Redesigning a nanobody against a Plesiomonas lectin domain

The binder covers a largely hydrophobic surface on the ricin B lectin domain-containing protein of Plesiomonas shigelloides. Strands supply aromatic and aliphatic side chains and a glutamine, while loops add a glutamate and a stretch rich in small residues. The binder is a nanobody (VHH) of 112 residues. All structures and binding outcomes here are computed predictions, not measurements.

Target sequence: MDIIQSEKEDVTACGNITAPMVAETYMIKNCQTGGVLADSHGKLVVYIGAEYPDQRWAFIQNDSGMKIVNIHNCRCIADSHGTPVVYSGENYADQYWIMEPTAKAGIFKFKNCENNTYLMADNNKACVDAGAEKPSMLWRVSLV

Starting binder: EVQLVESGGGLVQAGGSLRLSCVASGITGPFLLQAWYRQPPGNERDWVATILGSSTTYADSVKGRFTVSRDNAKNTLYLQMNSLEPEDTATYYCWDLKYDIWGQGTLVTVSS

Predicted structure:
């Protein structure tokens, strides 16, 4: 009950981003570590453990590209000068990502539109890198 | 109960064109991402093109020759293939991320 009520309140708080895609949420799981992207109290982490609502993301597309938005708290993933963060507020170019397919269906890389960096995991830490593809740059996306 | 059915494959001469269709049935709600893959004879399945909302991306080998599009009213994904080459010979599959399902494929054969 508390989780359901909290999720509804967070979705309501995200009302200005209420494209039809907000009704569908996804888990984003790192193929190397097995951890999931989570907004842990305003910090983007790659979490291994129990399921929590802060692990659910919506993909919101507009004319500038695609944002990855945590439905629980309305923060989006950004690459702030080489540091992946979650952010709410003004709209900046480092908040847009390309969901690059791989040869394996359901597995993607996320390329930052401004910095051309790829989202990756270093253990429980989210990070980015612009270099050659690494196993930790691969993410499984699944509907939840 | 969700199904994807590809059609439009066949034999075509090099330099020719084909349009593939993928009709979805049993789907509720909007799509997020759909893609075309292909499996050349005796090889692994390769990614061809993806549509995410209105945004499209392509494998380097088909960029500029293939166009992916969608008719939301018909729940149909299309692949327009122009300037076909013998290396495009493959069974083409559509895939839907939301349901993680594949069609049965449609064979495209490009003769020299």
């Amino acid at each position: 009950m508390d989780i359901i009520q909290s999720e509804k309140e967070d979705v309501t708080a995200c009302g200005n981003i209420t494209a039809p895609m907000v009704a569908e949420t996804y888990m984003i799981k790192n193929c190397q570590t097995g951890g999931v992207l989570a907004d842990s109290h305003g910090k983007l982490v790659v979490y291994i453990g129990a399921e929590y609502p802060d692990q659910r993301w919506a993909f919101i597309q507009n004319d500038s590209g695609m944002k990855i938005v945590n439905i629980h708290n309305c923060r989006c993933i950004a690459d702030s000068h080489g540091t992946p963060v979650v952010y709410s507020g003004e709209n900046y170019a480092d908040q847009y990502w390309i969901m690059e397919p791989t040869a394996k269906a359901g597995i993607f890389k996320f390329k930052n539109c401004e910095n051309n960096t790829y989202l990756m995991a270093d253990n429980n830490k989210a990070c980015v890198d612009a270099g050659a593809e690494k196993p930790s740059m691969l993410w499984r996306v699944s509907l939840v | 109960e969700v199904q994807l059915v590809e059609s439009g494959g066949g034999l075509v001469q090099a330099g020719g064109s084909l349009r593939l269709s993928c009709v979805a049935s049993g789907i509720t709600g909007p799509f997020l991402l759909q893609a075309w893959y292909r499996q050349p004879p005796g090889n692994e399945r390769d990614w061809v093109a993806t549509i995410l909302g209105s945004s499209t991306t392509y494998a380097d080998s088909v960029k500029g020759r293939f166009t992916v599009s969608r008719d939301n009213a018909k729940n149909t994904l299309y692949l327009q293939m122009n300037s076909l080459e013998p290396e495009d010979t493959a069974t083409y599959y559509c895939w839907d991320l939301k349901y993680d399902i594949w069609g049965q494929g449609t064979l495209v054969t490009v003769s020299s």

Numbering runs sequentially along each chain and follows no antibody scheme. In the starting model, the binder's CDR1 loop sets Leu32 against target Tyr26 and Phe59, and Leu33 against target Met99 and Phe108. CDR2 meets the target through Thr50 and Leu52, and CDR3 through Trp95, Leu97 and Lys98. The binder's framework residues Tyr37, Trp47 and Trp102 lie along the target segment from Pro101 to Ala105.

Each variant carries two mutations in the binder and is compared with the parent, meaning the best design so far.

1. If the parent acquires Leu32→Trp and Leu97→Val, which way does binding move? Prediction: most likely far downward. In the parent, Leu32 rests on target Tyr26 and Phe59, and Leu97 on target Phe108 and Val141. The variant cannot be placed reliably on the target, so its contacts are unknown. Tryptophan may crowd the first patch, or the shorter valine may fall short of the second.

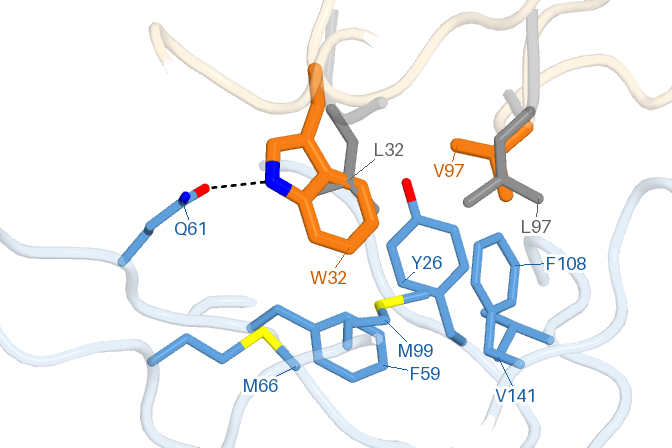
Leu32→Trp and Leu97→Val, with old side chains in gray, new ones in orange and target residues, including Tyr26, Phe59, Phe108 and Val141, in blue. These views use one predicted model apiece and draw its polar contacts as dashes; the text follows the consensus of the predictions, so the two can differ.

2. Could Thr50→Pro and Lys98→Ile give the binder a tighter hold? Prediction: no, a much looser one. The parent's Thr50 touches target Pro101, while its Lys98 lies against target Leu143 and forms a salt bridge with target Glu24. No trustworthy complex emerges for the variant. Isoleucine cannot pair with a charge, and proline can distort a strand, so either mutation could be responsible.

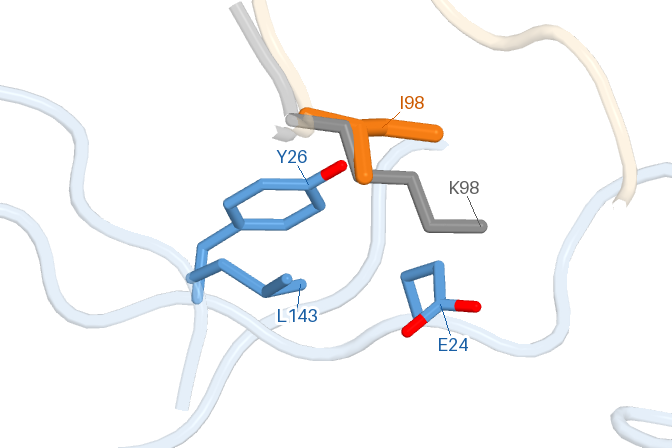
Lys98→Ile beside target Glu24, Tyr26 and Leu143.

3. What happens to affinity when Leu32→Ile and Gly53→Trp are introduced? Prediction: it falls sharply. Isoleucine branches closer to the backbone than leucine and may fit target Tyr26 and Phe59 differently. Binder Gly53 only grazes target Gln61, and there may be no room there for tryptophan. With the variant's placement uncertain, both explanations remain guesses.

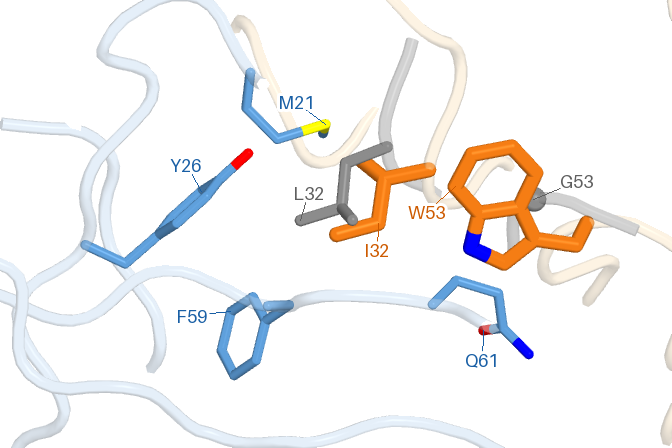
Leu32→Ile and Gly53→Trp near target Tyr26, Phe59 and Gln61.

4. Is the variant with Leu32→Pro and Trp95→Tyr a weaker or stronger partner? Prediction: much weaker, it appears. The parent's Trp95 spreads over target Ala105, Gly106 and Phe108, where two small residues let a broad ring come close. The variant has no dependable bound structure, but tyrosine plausibly covers less of this surface, and proline may bend CDR1 away from its aromatic partners.

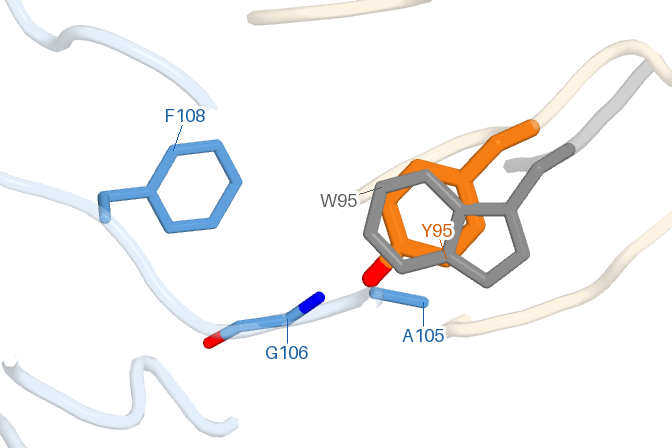
Trp95→Tyr with target Ala105, Gly106 and Phe108.

5. What word describes the binding consequence of Ser55→Asn with Trp95→Phe? Prediction: decline, and a steep one. Binder Ser55 only brushes target Gln61, so the extensively packed Trp95 seems the likelier loss. The variant's contacts cannot be read with confidence. Together with the tyrosine variant, it suggests that a single ring is too small at binder position 95, though neither tests this alone.

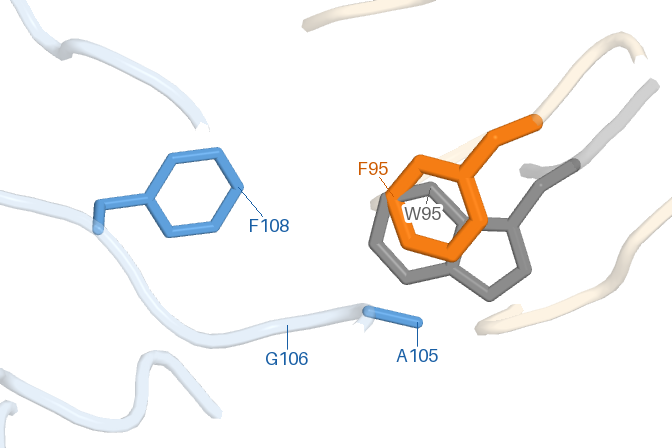
Trp95→Phe with target Ala105, Gly106 and Phe108.

6. Which binds more strongly, the parent or the variant with Leu32→Val and Leu52→Thr? Prediction: the parent. Binder Val32 keeps target Phe59 and gains a backbone hydrogen bond to target Gln61, but loses target Tyr26. Binder Leu52 has its own backbone hydrogen bond to Gln61 and packs against target Met66 and Met99, whereas Thr52 merely skims Gln61. Both shorter side chains appear to give up useful hydrophobic contact.

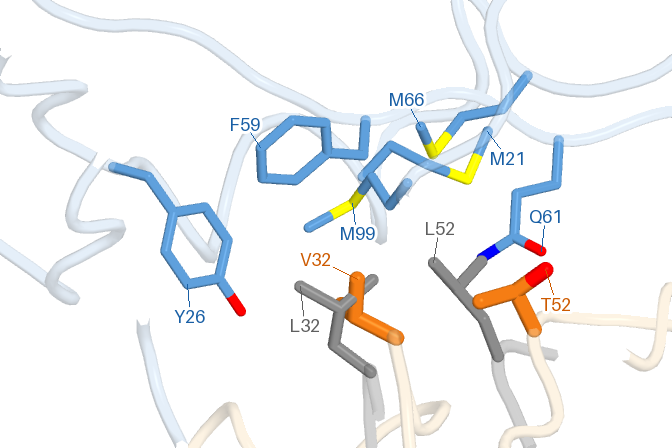
Leu32→Val and Leu52→Thr among target Tyr26, Phe59, Gln61, Met66 and Met99.

7. Suppose the parent acquires Leu52→Ile and Asp100→Asn: where does binding go? Prediction: upward, most likely. Binder Ile52 stays against target Met99 but loses the contact with target Met66 and the backbone hydrogen bond to target Gln61. Binder position 100 sheds a negative charge and has no lasting contact before or after. The contacts do not explain the gain. Both mutations are carried forward in the new parent.

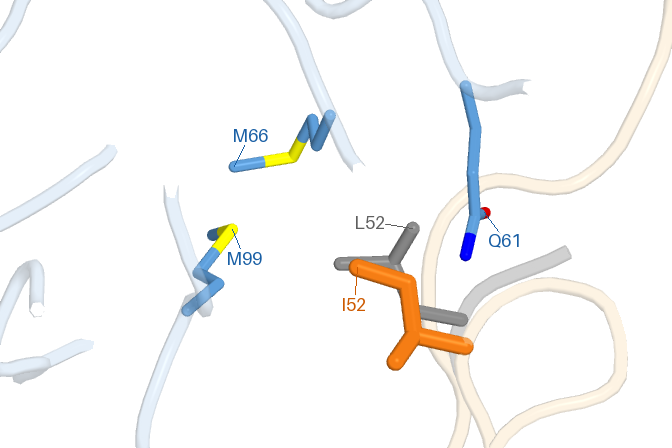
Leu52→Ile beside target Gln61, Met66 and Met99.

8. Could Ile52→Ser and Trp95→Asn tighten the hold on the target? Prediction: no, they loosen it greatly. Small polar side chains replace the isoleucine on target Met99 and the tryptophan on target Ala105, Gly106 and Phe108. The variant finds no convincing position, probably because serine and asparagine cover little nonpolar surface and are costly to remove from water.

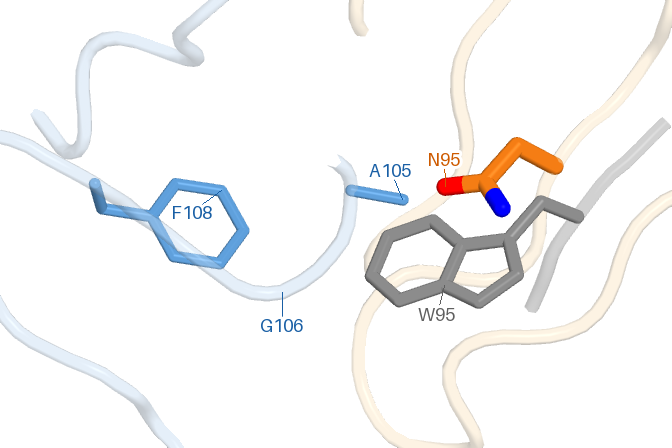
Trp95→Asn with target Ala105, Gly106 and Phe108.

9. How does affinity respond to Gly29→Leu and Thr50→Ile? Prediction: it holds about steady. Binder position 29 makes no persistent contact in either form, and Ile50 sits on target Pro101 as threonine does, suggesting that the hydroxyl is dispensable. New contacts form between binder Asp46 and target Ala103, and between binder Trp47 and target Thr102, without evident benefit. The parent is retained.

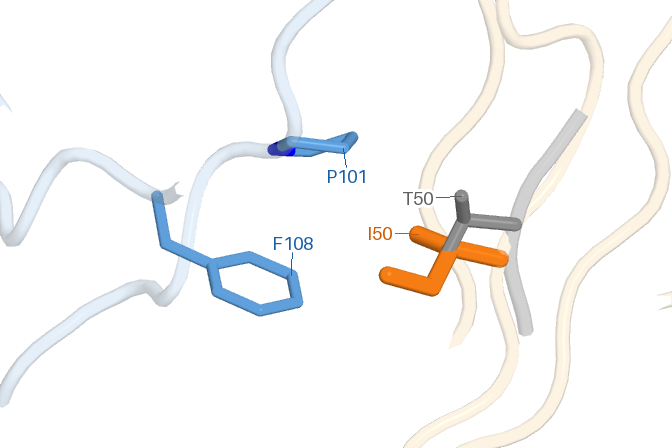
Thr50→Ile near target Pro101 and Phe108.

10. Do Gly29→Phe and Ile52→Val make a weaker or stronger partner? Prediction: weaker, it appears. Binder Phe29 finds no steady partner. Binder Val52 recovers the backbone hydrogen bond to target Gln61 but, one carbon shorter than isoleucine, no longer packs against target Met99. As with threonine at this position, reaching the methionine seems to matter more than contact with the glutamine.

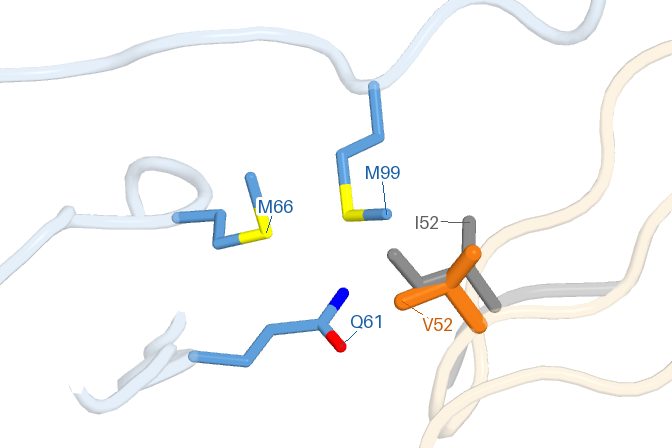
Ile52→Val beside target Gln61, Met66 and Met99.

11. What do Leu33→Arg and Ser55→Thr mean for binding? Prediction: decline, by a wide margin. Binder Leu33 lies on target Met99 and Phe108. Arg33 instead forms a salt bridge with target Glu24, leans on target Phe59 and hydrogen-bonds to its backbone. The binder shifts, its Leu32 leaves target Tyr26 and Phe59, and its position 55 loses a faint touch on target Gln61. The new polar bonds apparently cannot repay the lost hydrophobic packing.

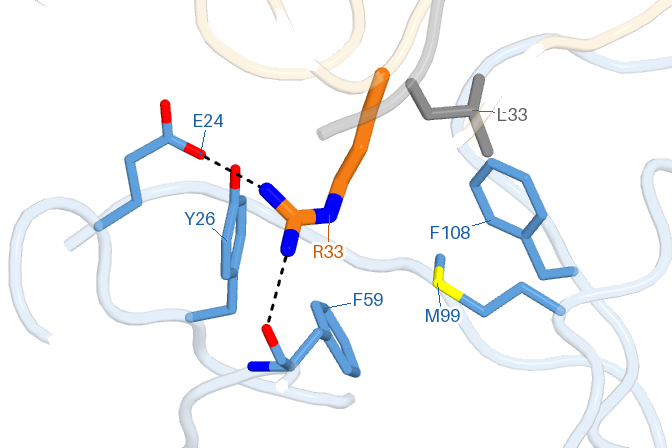
Leu33→Arg among target Glu24, Tyr26, Phe59, Met99 and Phe108.

12. Between the parent and the variant with Phe31→Leu and Leu32→Phe, which binds more strongly? Prediction: the variant appears far stronger. Binder Phe32 keeps target Tyr26 and Phe59 and also reaches target Met99, while binder Leu97 gains contact with Tyr26. A flat ring suits such aromatic and methionine neighbours. Binder position 31 has no stable contact either way, so Phe32 is the likelier cause, although Leu31 could help indirectly. Both mutations pass into the new parent.

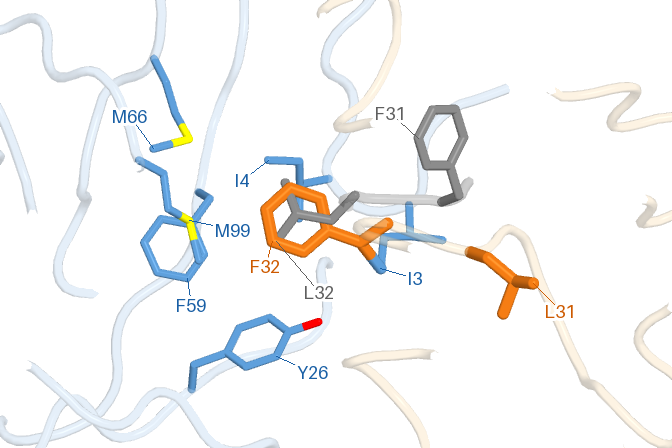
Leu32→Phe and Phe31→Leu near target Tyr26, Phe59, Met66 and Met99.

13. If this parent takes on Pro30→Arg and Phe32→Pro, which way does binding move? Prediction: steeply downward, most likely. Binder Pro32 touches target Glu24 in place of Tyr26, Phe59 and Met99, and binder Arg30 gains only a glancing contact with that glutamate. The binder moves, its Trp95 and Leu97 leaving target Phe108 and its Lys98 no longer packing against Glu24. Changes in CDR1 thus seem able to unseat CDR3.

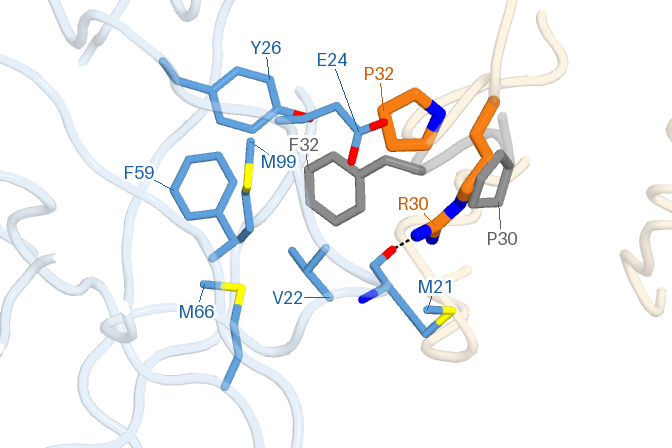
Phe32→Pro and Pro30→Arg near target Glu24, Tyr26, Phe59 and Met99.

14. Could Phe32→Gly and Trp95→Leu produce a tighter hold? Prediction: no, a far looser hold. Glycine leaves no side chain to cover target Tyr26, Phe59 and Met99, and leucine offers less surface than tryptophan to target Ala105, Gly106 and Phe108. The bound arrangement is unresolved, as might be expected when two large interface rings go at once.

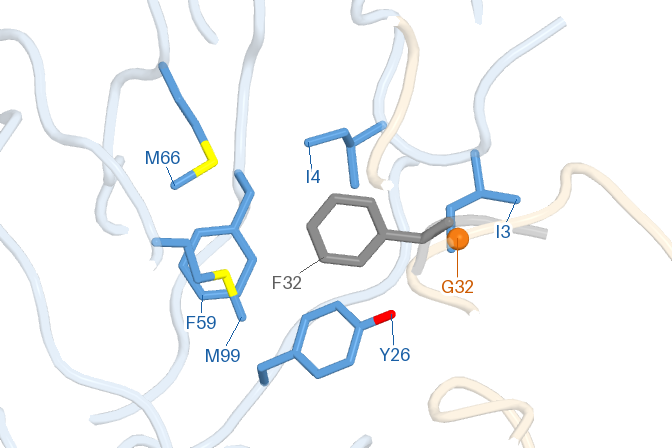
Phe32→Gly, with the variant laid onto the parent's pose, near target Tyr26, Phe59 and Met99.

15. What happens to affinity with Leu33→Pro and Ser55→Gly? Prediction: it falls a long way. In this parent, Leu33 contacts target Met99 and Phe108, and Ser55 now hydrogen-bonds to target Gln61. Proline shortens the reach and constrains the backbone, while glycine removes the serine hydroxyl. Either could hurt, and there is no reliable model of the complex to separate them.

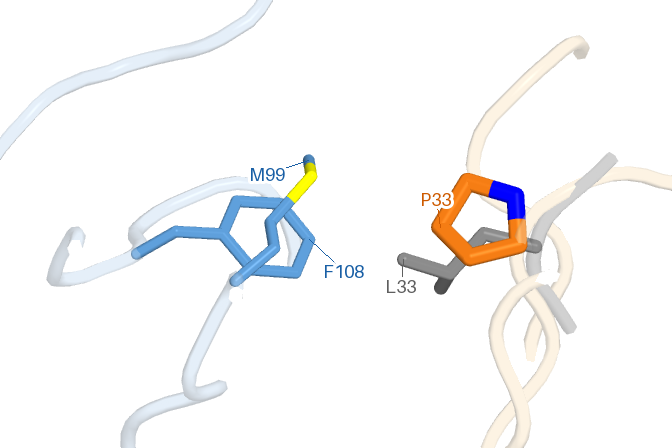
Leu33→Pro beside target Met99 and Phe108.

16. Is the variant with Phe32→Leu and Gln34→Met a weaker or stronger partner? Prediction: weaker, it appears. Binder Leu32 keeps target Phe59 but loses target Tyr26 and Met99. Binder position 34 has no regular contact in either form, and binder Lys98 regains target Leu143. Because the binder still carries Leu31, this reversal supports the value of Phe32, although Met34 may contribute to the drop.

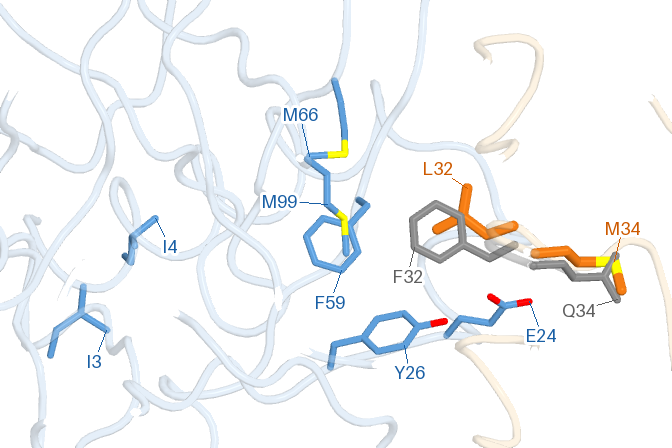
Phe32→Leu and Gln34→Met near target Glu24, Tyr26, Phe59 and Met99.

17. Which word sums up the effect of Phe32→Glu and Thr57→Ile on binding? Prediction: decline, and a severe one. Binder Thr57 hardly reaches target Pro101, whereas Phe32 nestles among target Tyr26, Phe59 and Met99. Where the variant would sit is unclear, but burying a carboxylate among those uncharged side chains is probably expensive.

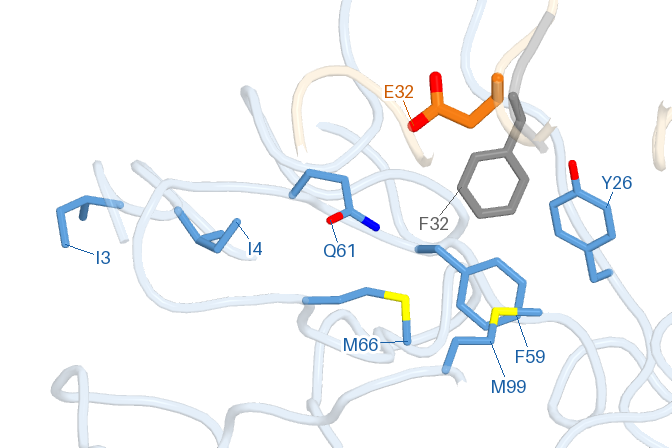
Phe32→Glu among target Tyr26, Phe59, Gln61, Met66 and Met99.

18. How does the variant with Leu33→Tyr and Gly53→His rank against the parent? Prediction: the parent binds more strongly. Binder Tyr33 retains target Met99 and Phe108. Binder His53 packs against target Gln61, which glycine only grazes, and hydrogen-bonds to the backbone of target Phe59, while binder Lys98 picks up target Leu143. However, binder Phe32 loses Met99 and binder Thr50 loses target Pro101. The added bulk may disturb neighbouring packing by more than the new contacts repay.

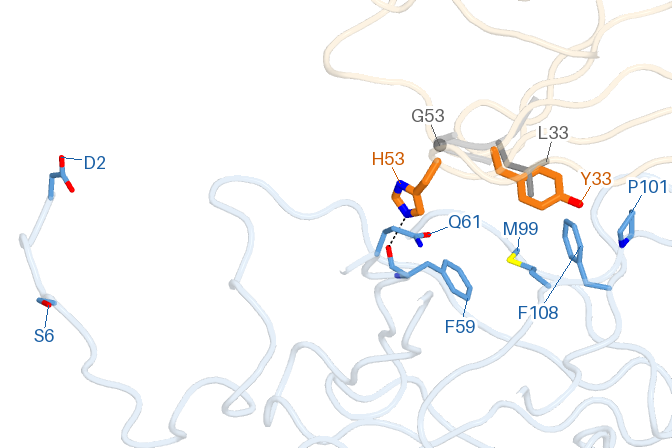
Leu33→Tyr and Gly53→His near target Phe59, Gln61, Met99, Pro101 and Phe108.

The best design overall is variant 12, which carries Phe31→Leu, Leu32→Phe, Leu52→Ile and Asp100→Asn. It is predicted to bind far better than the starting nanobody, and its interface is modelled with confidence.

Final binder: EVQLVESGGGLVQAGGSLRLSCVASGITGPLFLQAWYRQPPGNERDWVATIIGSSTTYADSVKGRFTVSRDNAKNTLYLQMNSLEPEDTATYYCWDLKYNIWGQGTLVTVSS

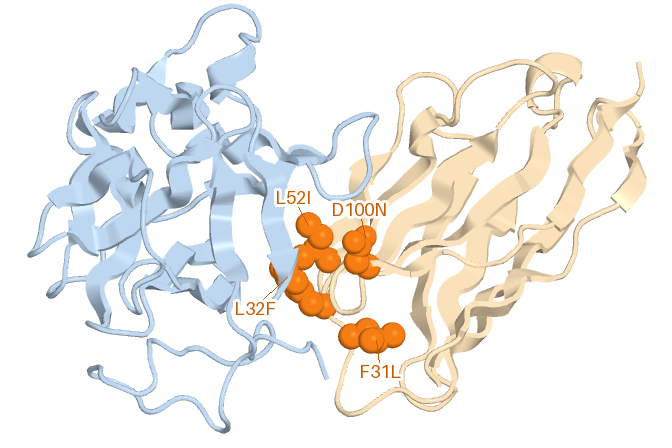
The whole final complex, with the target in pale blue, the binder in pale orange and the side chains that differ from the start as orange spheres.

What does this target want from a binder? The predictions favor closely fitted hydrophobic coverage of its strands. Binder Phe32 spans target Tyr26, Phe59 and Met99, binder Leu33 covers target Met99 and Phe108, and binder Leu97 meets target Tyr26, Phe108 and Val141. A broad tryptophan at binder position 95 lies over target Ala105, Gly106 and Phe108. At binder position 52, isoleucine or leucine fares better than shorter residues, although Ile52 is not among the final model's steady contacts. Binder position 50 appears to accept threonine or isoleucine against target Pro101.

Around this core, the favored design keeps a salt bridge from Lys98 to target Glu24, a hydrogen bond from Ser55 to target Gln61, and hydrogen bonds from Tyr37 to the target backbone at Thr102 and Ala105. Its framework Trp47 and Trp102 rest on target Pro101 and Ala105, respectively.

Since the mutations come in pairs, lessons about single positions remain inferences. With that limit, the predictions argue against charge or proline at binder positions 32 and 33, against shrinking Phe32 or Trp95, and against assuming that a larger side chain fits better. They also favor keeping the hydrophobic packing intact over trading it for new polar bonds.